# Changing a nanobody against a glutaredoxin family protein

The target is a glutaredoxin family protein from Flavobacteriales.

Target sequence: MKPLIEKLLLEDATIHKVKYDKEWFYNLDDIAFYLKEDLSEVDFIHLPMLIFDEEEIVKCSTFEEIQRGRKEAK

Starting nanobody, numbered sequentially along the chain: EVQLVESGGGLVQPGGSLRLSCAASGFTLSPYIMSWVRQAPGKGLEWIGLIPLSHNIHYNPSLESLVTISRDNSKNTLYLQMNSLRAEDTATYYCAREGYILQGPGVHTYMDVWGQGTTVTVSS

A model of the two together, with the target as the first chain:
Amino acid sequence: MKPLIEKLLLEDATIHKVKYDKEWFYNLDDIAFYLKEDLSEVDFIHLPMLIFDEEEIVKCSTFEEIQRGRKEAK
Amino acid sequence: EVQLVESGGGLVQPGGSLRLSCAASGFTLSPYIMSWVRQAPGKGLEWIGLIPLSHNIHYNPSLESLVTISRDNSKNTLYLQMNSLRAEDTATYYCAREGYILQGPGVHTYMDVWGQGTTVTVSS
Repeated sequence: MKPLIEKLLLEDATIHKVKYDKEWFYNLDDIAFYLKEDLSEVDFIHLPMLIFDEEEIVKCSTFEEIQRGRKEAK
Repeated sequence: EVQLVESGGGLVQPGGSLRLSCAASGFTLSPYIMSWVRQAPGKGLEWIGLIPLSHNIHYNPSLESLVTISRDNSKNTLYLQMNSLRAEDTATYYCAREGYILQGPGVHTYMDVWGQGTTVTVSS
């Protein structure tokens, strides 16, 4: 399983993210592409993000929830 | 025909416990941020807490020791567990779905779907 470091996700401009209530939520499609993993077991919500200057409603989750879902998917 | 319907209210003795339910219909609960609020008779709305993810729950600090929010995605239902109830907890309890406003890198929410409420009376 590829190690995931939140600081690197925050610094990677290709991983879209938004801040809600002092927490970062990451675009799950972007994380799945970065990891080359199926994240279908990761719990998510829908939040808006700017993607190529267009507002899109995307599936997103927190770092902790992504790690939890990755572990359970095994 | 998006709806939220609260249930489980009623009369409870001081010190008692009660679990409220919020059944969602017309939409799937799990991808939405859901919240609980209450309104005591003659008072304004008081925020109880919200649940963006099943393991990511935010509470009003003044109520955190008394309440637990959870959800069961298989039943499309949100719950509010209340313990050690007092007369001051007498109120109508509402669940709500949060809508979004994107503002720079941040998201702010507002309540866009409301239930009719369920009334809890704590009498001594």

All structures and outcomes here come from computation, not from experiment.

1. Q: The binder's CDR3 receives isoleucine in place of Leu102, which lies against target Pro48, Met49, Leu50 and Glu55, and leucine in place of Thr109, which touches target Tyr20. Does affinity improve over the starting sequence?

A: No, predicted affinity is poorer, and the mutant cannot be placed reliably on the target. Either change could be responsible.

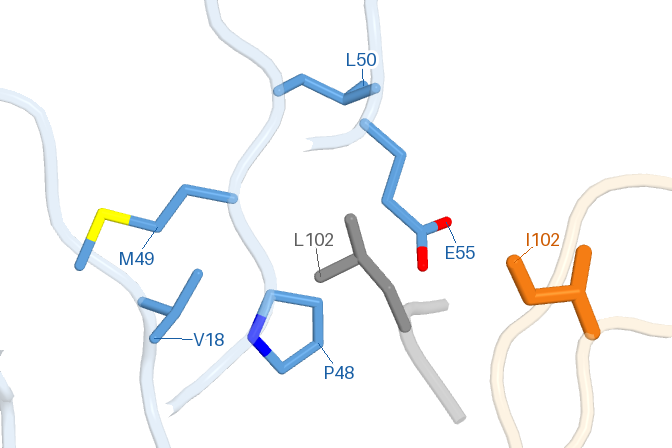
Isoleucine (orange) in place of Leu102 (gray), overlaid on the parent pose, with target Pro48, Met49, Leu50 and Glu55 in blue. In every panel, a dashed line is a polar contact in that particular model; the discussion ignores those that don't recur across predictions.

2. Q: Leu53 in the binder's CDR2 rests against target Asp43, Phe44, Ile45 and Glu65. What does arginine in its place do to the interaction?

A: It is predicted to loosen it, and no dependable pose emerges. Despite the nearby acids, the site may prefer a compact hydrophobic side chain against Phe44 and Ile45.

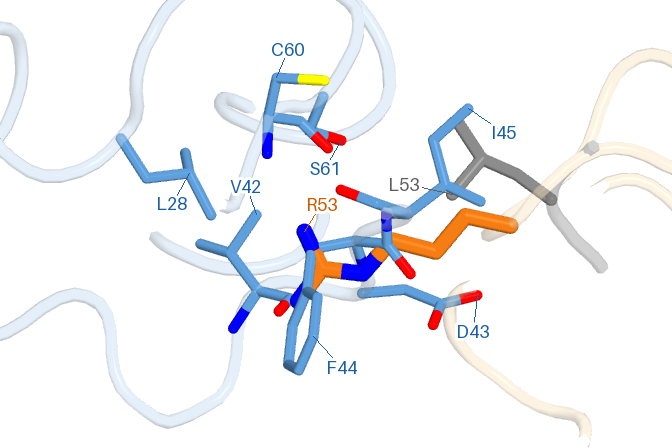
Arginine in place of Leu53, overlaid on the parent pose near target Asp43, Phe44 and Ile45.

3. Q: Binder Tyr100, in CDR3, hydrogen-bonds to the backbone of target His46 and lies along His46, Leu47 and Pro48. What is the binding consequence of proline in its place?

A: Greatly reduced binding is predicted, with the pose left uncertain. Proline has neither tyrosine's reach nor its hydroxyl, which this parent sequence may depend on.

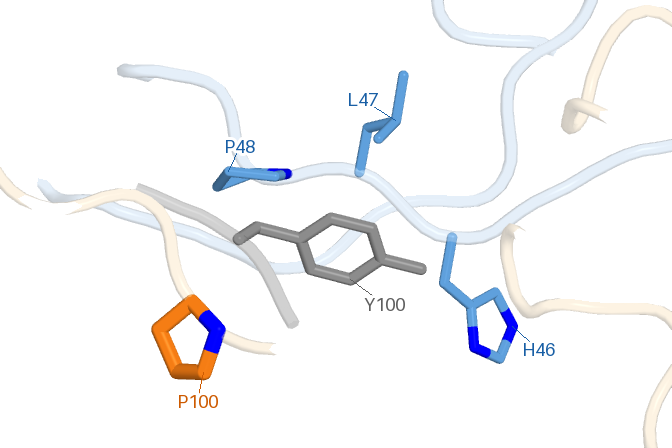
Proline in place of Tyr100, overlaid on the parent pose beside target His46, Leu47 and Pro48.

4. Q: Binder Ser54 makes a backbone hydrogen bond with target Asp43, while Tyr100 covers target His46 to Pro48. What would you expect from tyrosine in place of Ser54 together with leucine in place of Tyr100?

A: Expect weaker binding. The new contacts are uncertain. Leucine cannot supply Tyr100's hydrogen bond, and tyrosine might crowd CDR2, but the two effects cannot be separated.

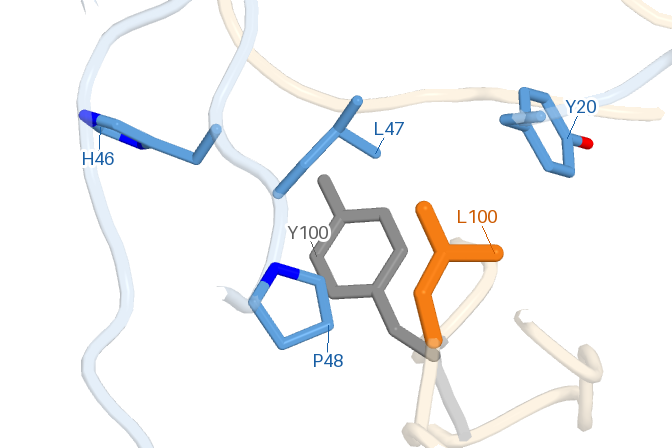
Leucine in place of Tyr100, with target Tyr20, His46, Leu47 and Pro48.

5. Q: Pro31 in the binder's CDR1 touches target His46, and their backbones share a hydrogen bond. Does tyrosine in place of Pro31 give better affinity than the parent sequence has?

A: Yes, far better predicted affinity. Tyr31 keeps both interactions with His46 and also reaches target Phe44, so added aromatic packing is a likely reason. This mutant becomes the parent sequence.

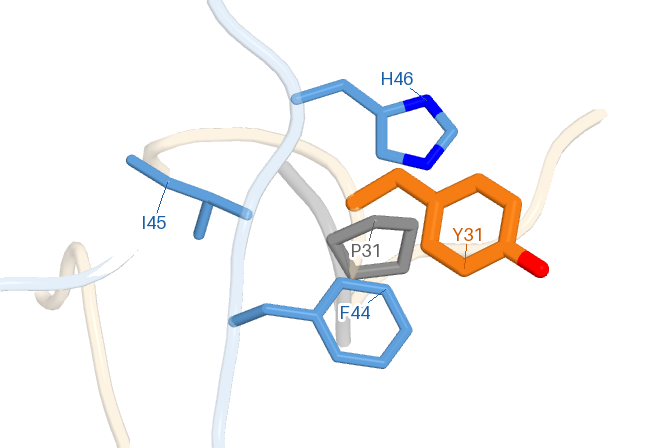
Tyrosine in place of Pro31, with target Phe44, Ile45 and His46.

6. Q: Next door in CDR1, Ser30 only grazes target Phe44 and Ile45. What does glycine in its place do to the interaction?

A: It loosens the modelled interaction. Gly30 stays just as peripheral, and binder Leu53 gains a contact with target Phe25, so the contacts do not explain the loss. Glycine may make the loop too flexible.

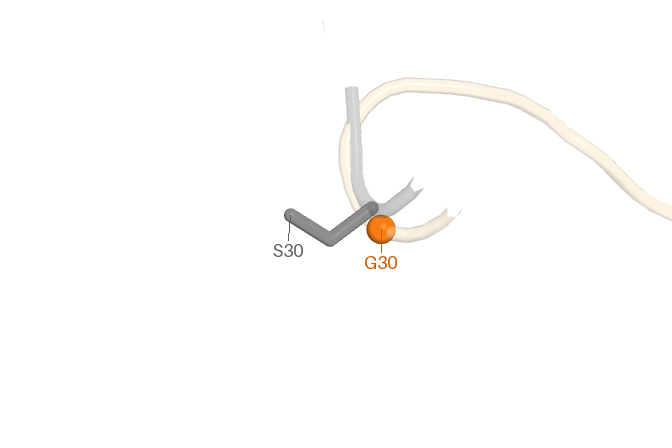
Glycine in place of Ser30, with no target residue near enough to draw.

7. Q: Binder Leu102 touches target Pro48, Met49 and Glu55. Val107, also in CDR3, sits among target Val18, Tyr20 and Pro48 and pairs its backbone with Lys19. What follows from proline in place of Leu102 plus isoleucine in place of Val107?

A: Computed binding is sharply reduced, with no trustworthy pose. Proline could distort the loop or isoleucine could overfill its site, and neither is tested alone.

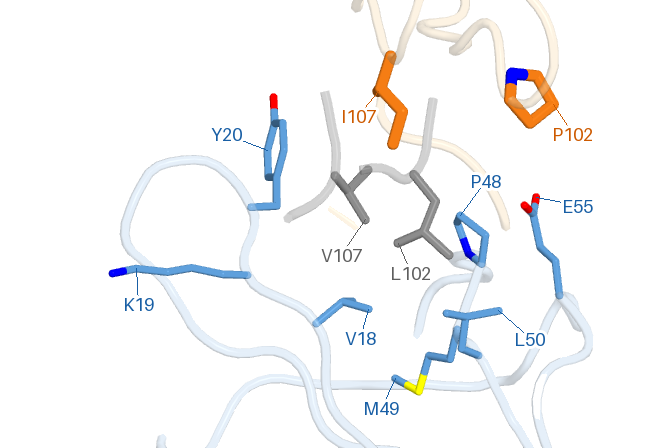
Isoleucine in place of Val107 and proline in place of Leu102, overlaid on the parent pose near target Val18, Tyr20, Pro48 and Met49.

8. Q: Binder Leu53 still contacts target Asp43, Phe44, Ile45 and Glu65. What would you expect from threonine in its place?

A: Expect much weaker binding. The mutant has no clear placement, but shorter, more polar threonine probably covers this patch less well than leucine.

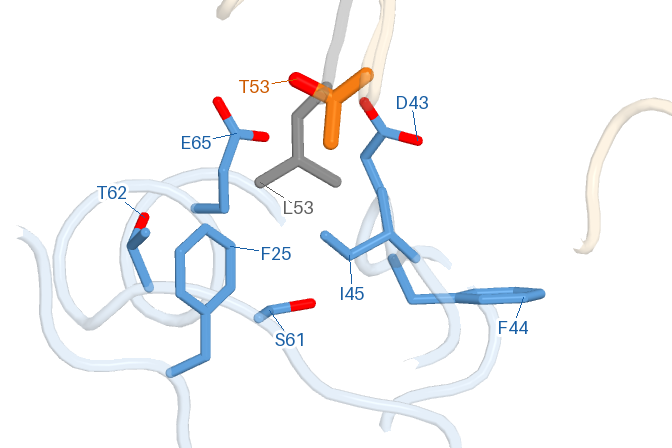
Threonine in place of Leu53, with target Asp43, Phe44, Ile45 and Glu65.

9. Q: His55 in the binder's CDR2 leans on Arg68 in a target helix. Does tyrosine in place of His55 improve affinity?

A: No, computed affinity is poorer. Tyr55 keeps the Arg68 contact and adds target Glu65, so the contacts offer no clear reason. Touching more of the target need not help.

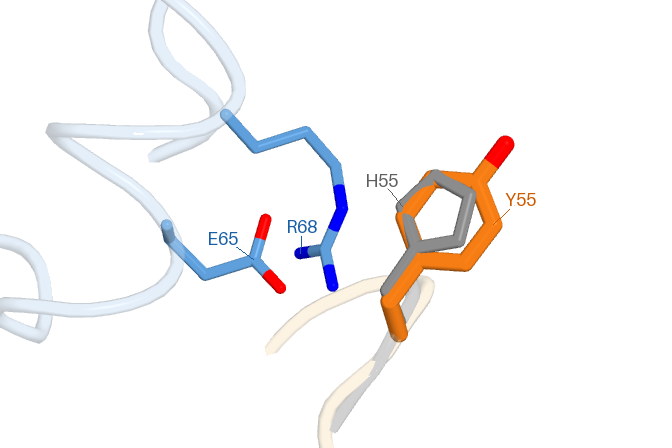
Tyrosine in place of His55, with target Glu65 and Arg68.

10. Q: Binder Tyr32, in CDR1, brushes target Ile45, while Val107 meets target Val18, Tyr20, Pro48 and the Lys19 backbone. What do phenylalanine in place of Tyr32 and aspartate in place of Val107 do to the interaction?

A: They are predicted to loosen it greatly, leaving no reliable pose. A charge in valine's hydrophobic site is a plausible cause, though the change at position 32 may contribute.

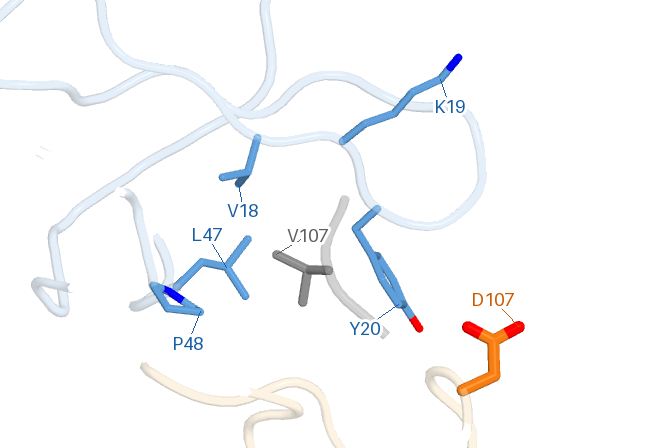
Aspartate in place of Val107, overlaid on the parent pose near target Val18, Lys19, Tyr20 and Pro48.

11. Q: The binder's own Leu50, in CDR2, hardly reaches target Tyr20. What is the consequence of valine in its place?

A: Predicted binding is essentially unaltered. Val50 remains marginal, and binder Leu53 picks up target Phe25. Shortening so peripheral a side chain seems to cost little, and the parent sequence keeps leucine.

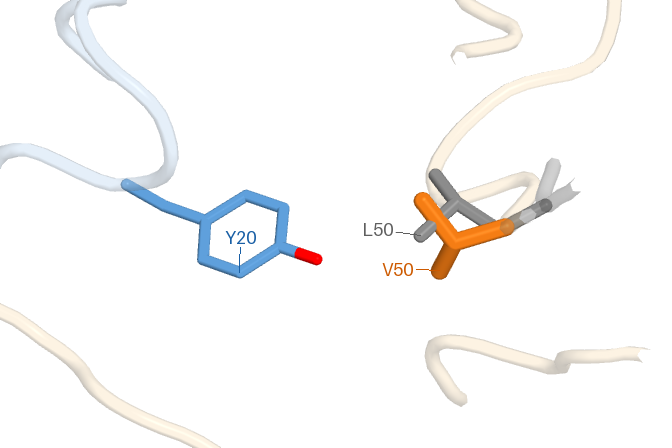
Valine in place of binder Leu50, with target Tyr20.

12. Q: What would you expect from phenylalanine in place of binder Leu53, against target Asp43, Phe44, Ile45 and Glu65?

A: Expect weaker binding. Phe53 keeps those neighbours and adds target Phe25 and Ser61, but Asp43 loses its hydrogen bond with binder Ser54 and its salt bridge with framework Arg71. The larger ring may displace these polar partners. Taken with arginine and threonine, this suggests that both size and hydrophobicity matter here.

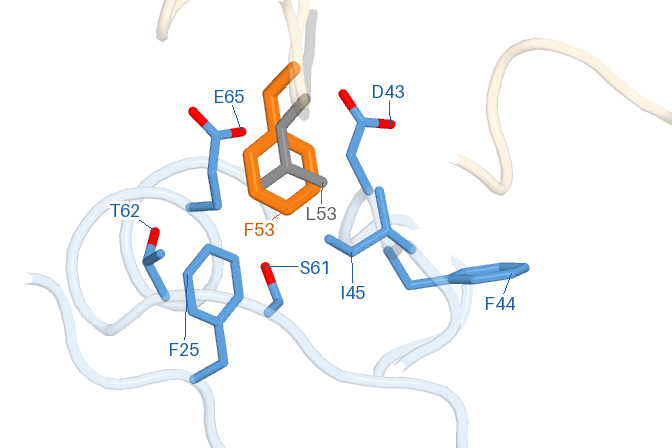
Phenylalanine in place of Leu53, with target Phe25, Asp43, Phe44, Ile45, Ser61 and Glu65.

13. Q: In the parent sequence carrying Tyr31, binder Tyr100 still bonds to the target's His46 backbone and lines His46 to Pro48. Does proline in place of Tyr100 give better affinity here?

A: No, predicted affinity is far poorer, and the pose is unresolved. Tyr31 apparently cannot make up for what Tyr100 supplies.

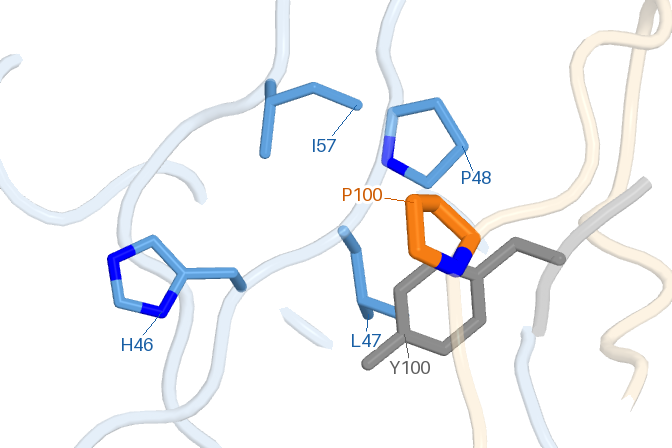
Proline in place of Tyr100, with target His46, Leu47, Pro48 and Ile57.

14. Q: Pro52 in the binder's CDR2 makes only glancing contact with target Phe25 and Ile45. What does isoleucine in its place do to the interaction?

A: It greatly tightens the modelled interaction. Ile52 settles against target Tyr20, Phe25 and Ile45, probably filling hydrophobic space on these strands that proline leaves open. It joins Tyr31 in the parent sequence.

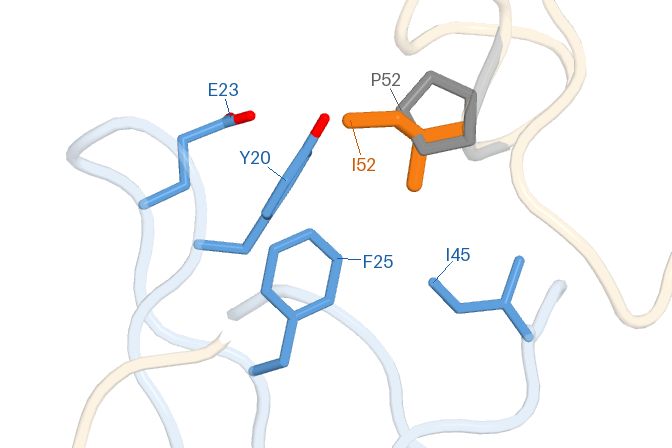
Isoleucine in place of Pro52, with target Tyr20, Glu23, Phe25 and Ile45.

15. Q: With Ile52 present, binder Tyr100 is modelled touching only target Pro48. What is the consequence of proline in place of Tyr100 now?

A: Predicted binding is about unaltered, with Pro100 resting on target Leu47 and Pro48. Ile52 may anchor the binder well enough to make tyrosine less important, so the cost of a change can depend on its background. The parent sequence keeps Tyr100.

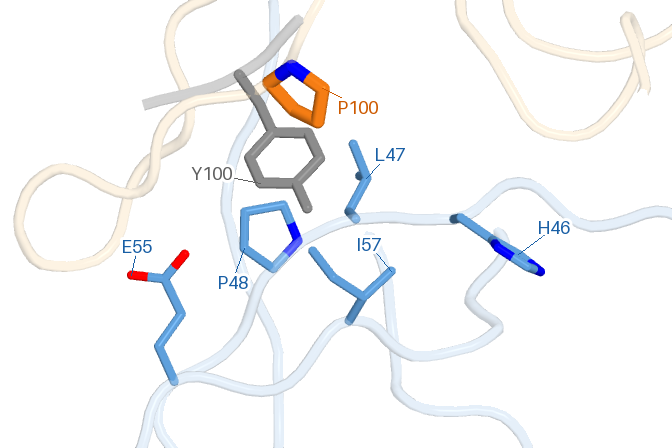
Proline in place of Tyr100, with target His46, Leu47, Pro48 and Glu55.

16. Q: Binder His58, in CDR2, hydrogen-bonds to target Glu23, and Pro105, in CDR3, pairs its backbone with target Lys19. What would you expect from arginine in place of His58 plus aspartate in place of Pro105?

A: Expect stronger binding. Arg58 forms salt bridges with target Asp21 and Glu23, while Asp105 keeps the backbone bond and touches target Trp24. Charge pairing plausibly helps, but neither change can be credited alone. Both are carried forward.

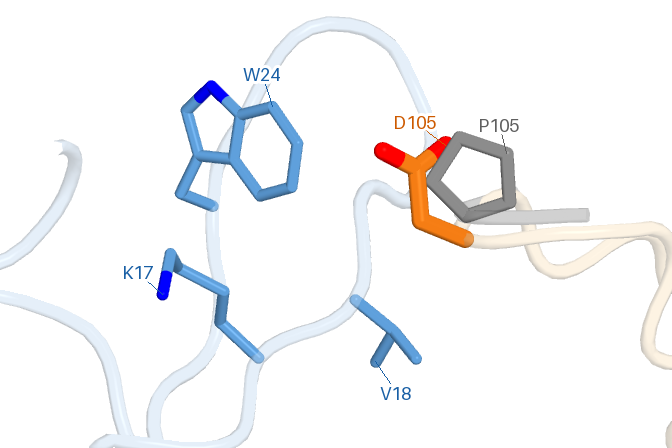
Aspartate in place of Pro105, with target Lys17, Val18 and Trp24.

The best design overall is mutant 16, which carries Tyr31, Ile52, Arg58 and Asp105 and is predicted to bind far better than the start.

Final sequence: EVQLVESGGGLVQPGGSLRLSCAASGFTLSYYIMSWVRQAPGKGLEWIGLIILSHNIRYNPSLESLVTISRDNSKNTLYLQMNSLRAEDTATYYCAREGYILQGDGVHTYMDVWGQGTTVTVSS

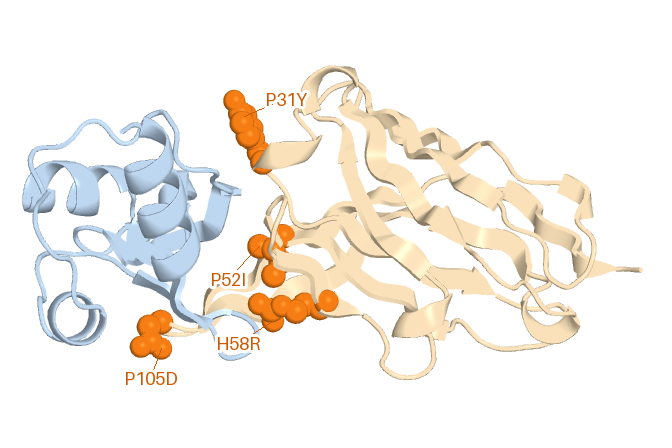
The final complex, with the target pale blue, the binder pale orange and the side chains that differ from the start as orange spheres.

The predictions favor a binder that covers the target's hydrophobic surface: an aromatic residue at position 31 against Phe44 and His46, a branched aliphatic one at 52 against Tyr20, Phe25 and Ile45, and leucine at 53 beside Phe44. Binder Ile33 and Thr109 also meet target Tyr20, while Tyr100, Leu102 and Val107 surround target Pro48. Around this packing, the favored design offers polar partners to the target's acids, with Ser54 and Arg71 at Asp43, Asn56 at Glu23, and Arg58 at both Asp21 and Glu23. Positions 105 and 107 bond to the backbone of target Lys19.

The predictions disfavor arginine, threonine or phenylalanine at binder position 53, glycine at 30 and tyrosine at 55. Proline at 100 is tolerated only once Ile52 is present. Proline at 102 and a negative charge at 107 also look risky, although each appears only alongside another change.